Engineer: The target is an Ig-like domain-containing protein from the zebra mussel, Dreissena polymorpha. Where does our 94-residue minibinder sit on it?

Target: MAMLISELVTWVTVTPNLSILSVIEGAYVQFTCKTSPGVPATTVRWFKAEHKSGIPHMEFTDSSQFSIHTNISGTISSLQILPRRNDSGIAIYCKAMNNFTEVESQRRVGLNVLRTCKIVITNNTRKKCPSF

Starting binder: GPLQLLIYMSDKSLDKVYFSLQDIAKKNNSEMEAYYVENKDPDNVYVSFIFKDSSSLFFDVLKFLKDNLGKDVKKFRFPFPKDKKIAEEYFKSN

Computed backbone of the complex, before any changes:
Amino acid sequence: MAMLISELVTWVTVTPNLSILSVIEGAYVQFTCKTSPGVPATTVRWFKAEHKSGIPHMEFTDSSQFSIHTNISGTISSLQILPRRNDSGIAIYCKAMNNFTEVESQRRVGLNVLRTCKIVITNNTRKKCPSF
Amino acid sequence: GPLQLLIYMSDKSLDKVYFSLQDIAKKNNSEMEAYYVENKDPDNVYVSFIFKDSSSLFFDVLKFLKDNLGKDVKKFRFPFPKDKKIAEEYFKSN
């Protein structure tokens, strides 16, 4: 006899809630994932994929990059990344998951990675950036 | 831990801002790096300052920002929400 599970996760949100987010290469960026409560308890997993792709390229598995906290109100997770130039056009998103359910965030956040150039000052003279 | 700070300013203000923040880092035994950020405004620069150890320098940086906002500092932003919250509280109290 199967037991009915009555508290499936109904929503997952990623913040910033933007289709495209401008980020700066080498500057930390924080994403937040928040979910409704679920039974059994769900975890949050973080992914990056090509923008508009339905297939994830990679999962973030380094526990130093994200945190997870679960209580009776649901689960919240924060992800920190350092964008690289080649991350431009990639999308960040999260999922609430357990053995019975998988709910993706309301959107995938596409990255527009702004380039940087280190400021070098020698003899009170600034070196110009070669490309922008 | 590290502190990141974004400042929008005229190009002519950059040297004064750079060396002021560098002096703050030196007084607090921390290292600072600075980066131009891609920007389409020809009259201004957008600069990312990174302090490798912020444990003792954060409030010195906040005082500098408060003293220079509307002068050499046109706008600033802290990318991490925790730092932004502390900065907002500082500006309310001072």

Analyst: The binder's second strand and following loop pair with the backbone of target R115 to I119. Its first helix lies against target I119, I121 and R126, and other side chains reach target I24, A27 and Y28. Every structure and every gain, loss or neutral effect here is computed, not measured.

Engineer: The first step is Q4N+E38A. What happens?

Analyst: Predicted binding is reduced. Q4 touches target A27, while E38 forms a salt bridge and backbone hydrogen bonds with target R115. The variant has no reliable placement, so losing that charge pair is only a possible cause.

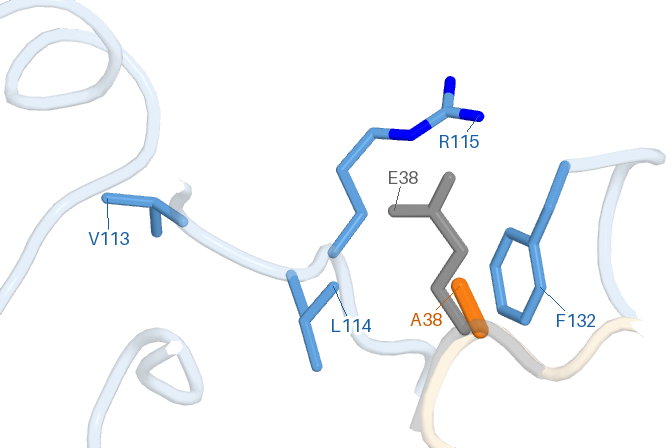
E38A near target L114, R115 and F132, with the old side chain gray, the new one orange and target residues blue. The close-ups each come from a single predicted structure, whose polar contacts are dashed; the text counts only contacts that most of the models share.

Engineer: What about I50Q+F80L?

Analyst: Predicted binding is improved, and both substitutions enter the running best. I50, in the third strand, has no consistent target contact, whereas glutamine's amide hydrogen-bonds to the backbone of target G26. In the binder's loop, leucine keeps F80's contact with target Y28. The added bond may help, but neither substitution is isolated.

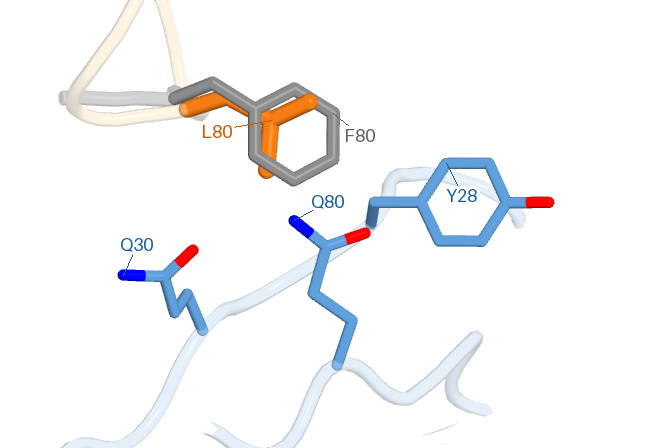
F80L beside target Y28, Q30 and Q80.

Engineer: And A34L+V37R, in the second strand?

Analyst: Predicted binding is greatly reduced, and the complex cannot be modelled with confidence. In the running best, A34 pairs with target I119 and V37 rests against target I24 and L114. A long, charged arginine plausibly suits that hydrophobic patch poorly.

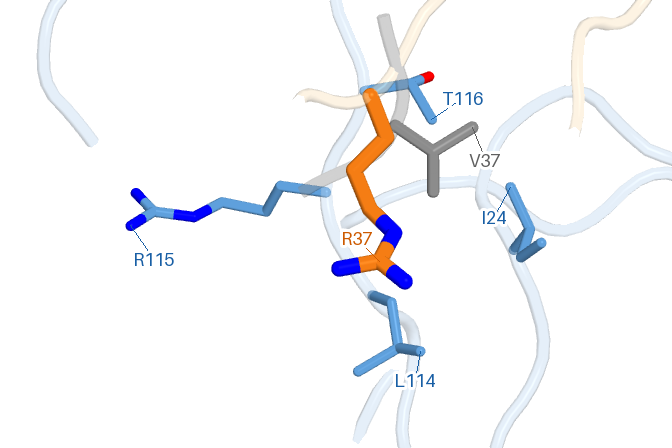
V37R with target I24, L114, R115 and T116.

Engineer: How does Y46L+Q50Y fare?

Analyst: These third-strand substitutions are predicted to impair binding severely. Leucine loses Y46's contact with target I24, and tyrosine only grazes target G26, where Q50 makes its hydrogen bond. Binder Q4 also loses its bond to G26, and V37 and E38 leave target L114, suggesting a wider shift.

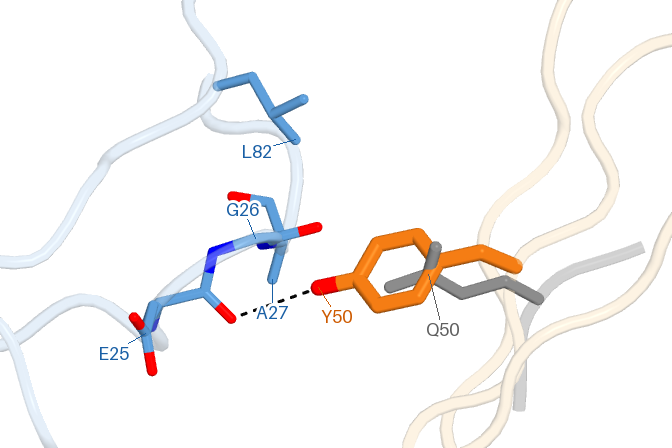
Q50Y near target E25, G26 and A27.

Engineer: What does L14Y+E33W do?

Analyst: Predicted binding is sharply reduced. In the first helix, tyrosine keeps L14's contacts with target I119 and R126, but binder D11 loses a hydrogen bond to R126. Tryptophan hardly reaches target K118 and cannot replace E33's salt bridge to it. Either disruption could contribute.

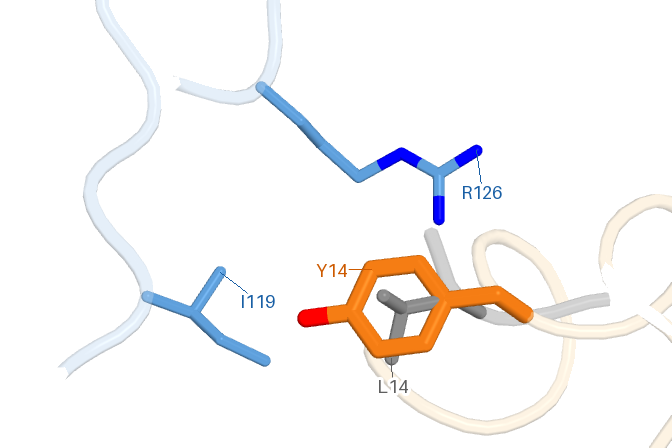
L14Y against target I119 and R126.

Engineer: Next is F19Y+Y36K.

Analyst: Predicted binding is essentially unchanged, so the running best stays. Tyrosine keeps F19's contact with target I121 and adds hydrogen bonds to target N123 and N124. Lysine preserves Y36's backbone pairing with target C117 but loses the ring's contacts with target I119 and C129. Gain and loss may cancel.

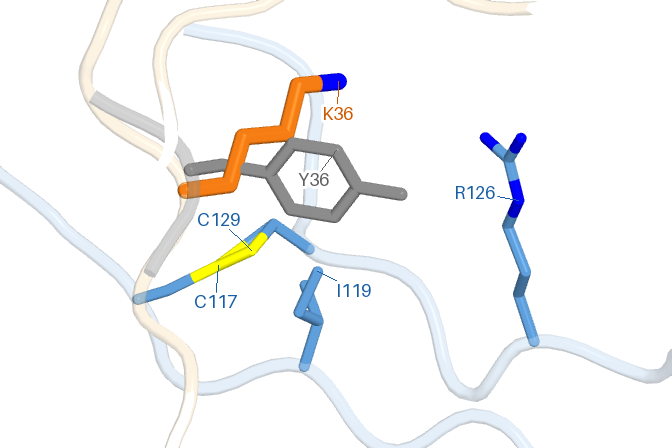
Y36K with target C117, I119, R126 and C129.

Engineer: And E33N+E38Y?

Analyst: The pair is predicted to impair binding. Asparagine hydrogen-bonds to target K118 but lacks E33's charge. Tyrosine gives up E38's salt bridge and hydrogen bonds to target R115, and merely brushes target F132. I infer that these basic target residues prefer acidic partners.

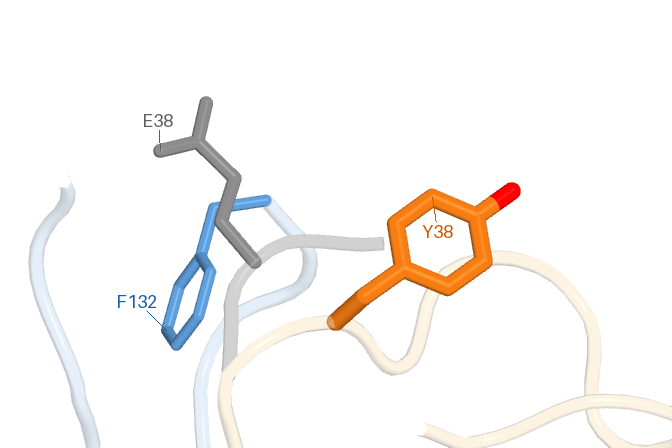
E38Y near target F132, with the old binder overlaid on the new pose.

Engineer: What comes of L6F+L14I?

Analyst: Predicted binding is reduced. In the first strand, phenylalanine keeps L6's contact with target I24 and adds A27. Isoleucine retains target R126 but loses I119, and binder D11 loses its hydrogen bond to R126. Side-chain shape at 14 may matter, since isoleucine is as hydrophobic as leucine.

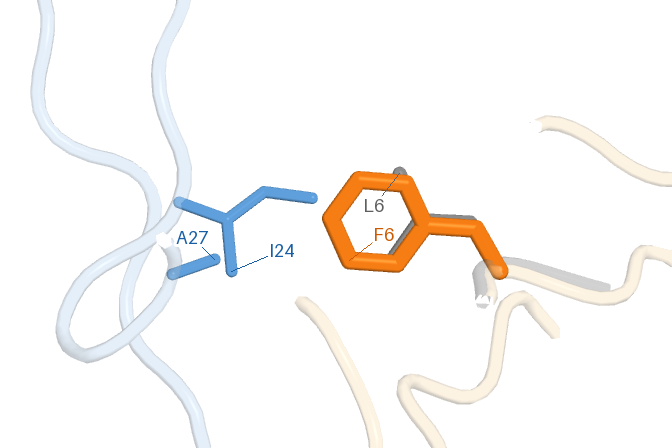
L6F beside target I24 and A27.

Engineer: How about A34L+V37Q?

Analyst: Predicted binding is heavily reduced, with no trustworthy pose. Glutamine puts an uncharged but longer, polar side chain where valine meets target I24 and L114, so charge alone probably does not explain the result with V37R. Both variants also carry A34L, however.

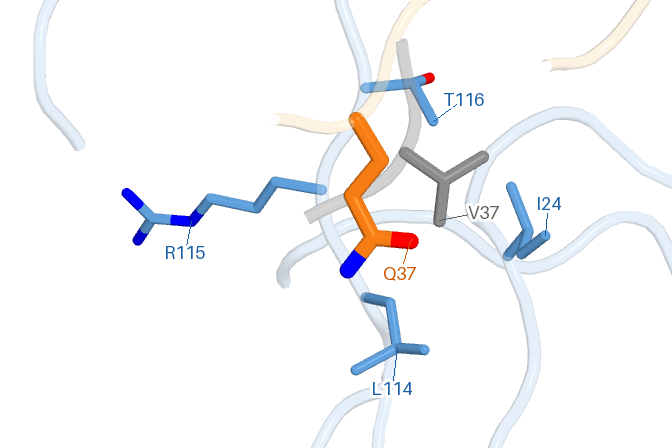
V37Q with target I24, L114, R115 and T116.

Engineer: Then what about A34L+L80R?

Analyst: Predicted binding is reduced. L34 keeps alanine's backbone bond and contact with target I119, though binder L14 loses touch with I119. Arginine gives up L80's hydrophobic contact with target Y28. A pose survives with L34 here, suggesting that the substitutions at 37 contribute to the earlier, larger losses.

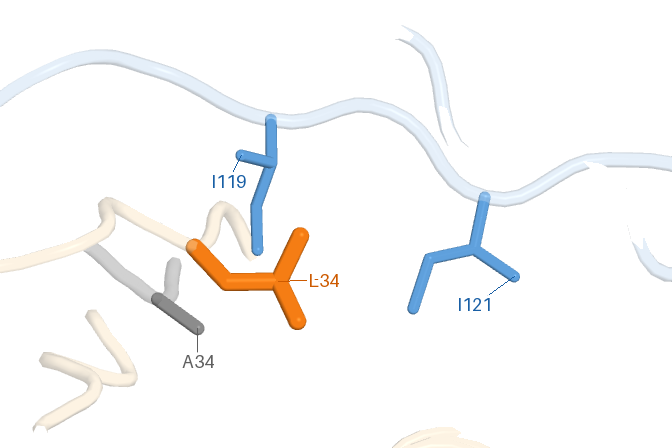
A34L beside target I119 and I121.

Engineer: What is the effect of F19I+E38P?

Analyst: It is predicted to impair binding. Isoleucine loses F19's contact with target I121. Proline, lacking both a charge and a backbone NH, keeps target L114 but loses E38's bonds to R115. Binder V37 and Y46 also lose their contacts with target L114 and I24, respectively.

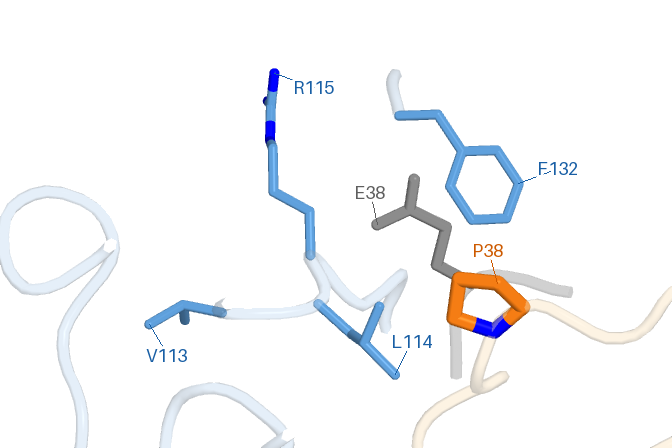
E38P near target L114, R115 and F132.

Engineer: And A34M+V37S?

Analyst: Predicted binding is reduced. Methionine keeps the pairing with target I119 and reaches I121, while serine still touches target I24 and L114, with less hydrophobic surface than valine. Binder L14 again loses I119, so a larger side chain at 34 may crowd it away.

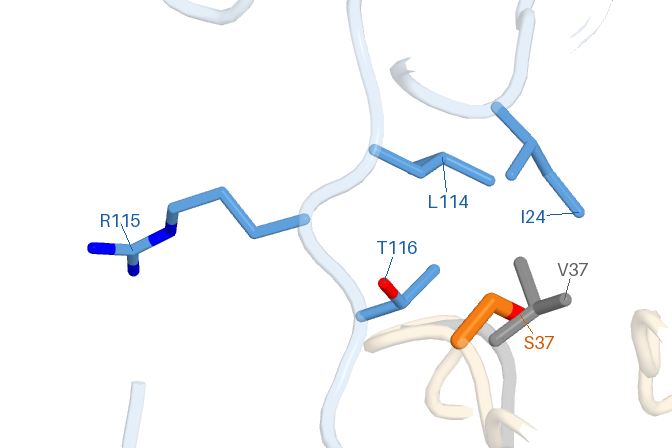
V37S with target I24, L114, R115 and T116.

Engineer: Where does Q4V+L14W lead?

Analyst: To reduced predicted binding. Valine cannot make Q4's hydrogen bonds to the backbone of target G26 and Y28. Tryptophan keeps L14's contacts and adds target I121, but binder F19 loses I121 and D15 loses its salt bridge to target R126. The large ring may displace its neighbours.

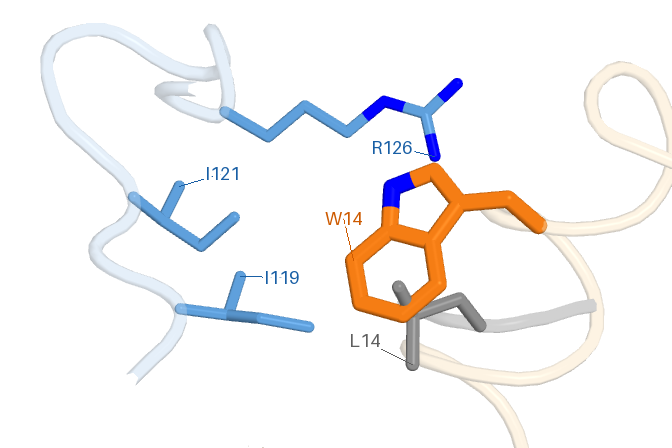
L14W against target I119, I121 and R126.

Engineer: What happens with A34W+V37Y?

Analyst: Predicted binding is greatly reduced. Bulky rings replace the small side chains facing target I119, I24 and L114. They may obstruct strand pairing, but there is no dependable pose to show it.

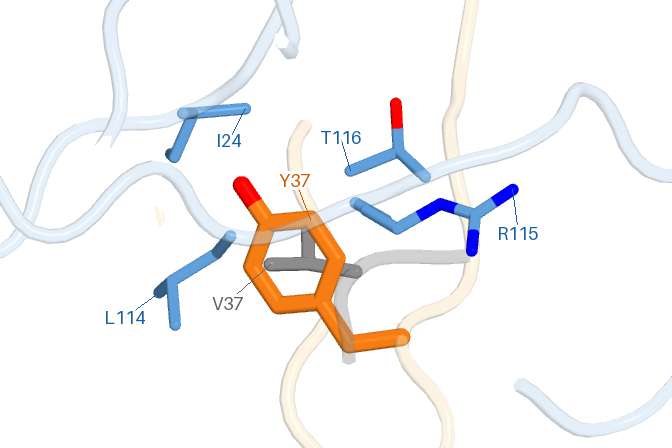
V37Y with target I24, L114, R115 and T116.

Engineer: And Q4Y+V37A?

Analyst: This pair is predicted to impair binding severely. Tyrosine lies against target A27 and Y28 without glutamine's hydrogen bonds. Alanine keeps target I24 but loses L114. Valine may be about the size this patch needs, although the two effects cannot be separated.

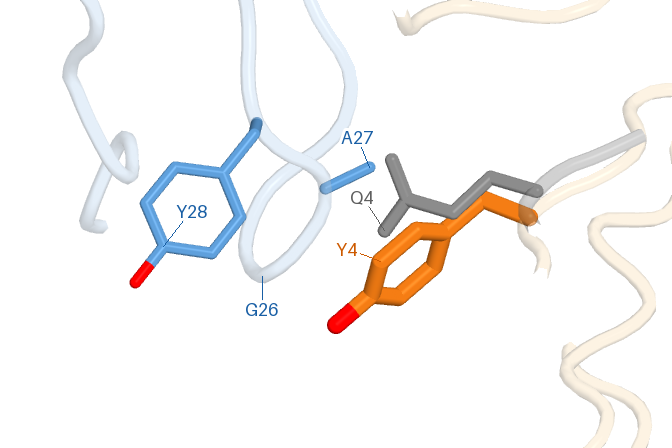
Q4Y beside target G26, A27 and Y28.

Engineer: What does Y46D+S48L give?

Analyst: Predicted binding is improved, and both substitutions join the running best. Aspartate loses Y46's contact with target I24, while leucine reaches target A27, where S48 has no lasting target contact. The new hydrophobic contact may outweigh the loss, though neither substitution appears alone. Tyrosine at 46 is dispensable in this combination.

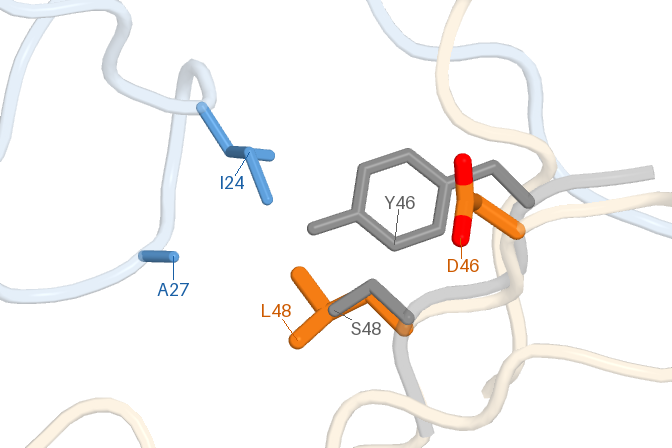
S48L and Y46D near target I24 and A27.

Engineer: Which design is best overall?

Analyst: The one carrying Y46D+S48L+I50Q+F80L. Its predicted binding is greatly improved over the start, and its interface is modelled with confidence.

Final binder: GPLQLLIYMSDKSLDKVYFSLQDIAKKNNSEMEAYYVENKDPDNVDVLFQFKDSSSLFFDVLKFLKDNLGKDVKKFRFPLPKDKKIAEEYFKSN

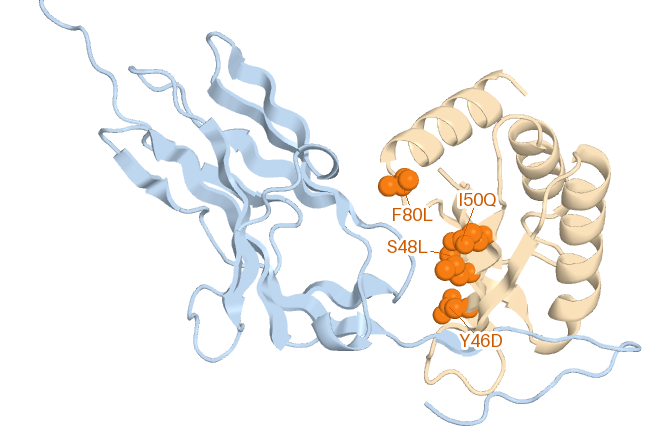
The whole final complex, with the target pale blue, the binder pale orange and the side chains that differ from the start as orange spheres.

Engineer: So what does this target want from a binder?

Analyst: With the caveat that substitutions come in pairs, the predictions favor preserving the backbone pairing of binder A34, Y36 and E38 with target I119, C117 and R115. They favor a small residue at 34, valine at 37 against target I24 and L114, and acids facing the target's basic residues: E33 for K118, E38 for R115, and D11 and D15 for R126.

In the first helix, they favor leucine at 14 against target I119 and an aromatic at 19 against target I121. Around target G26 to Y28, they favor glutamines at binder 4 and 50 and leucines at 48 and 80, although Q50's hydrogen bond is not evident in the final model. They argue against enlarging 34, putting rings at 14, replacing V37 or Q4, and giving up the acids at 33 and 38.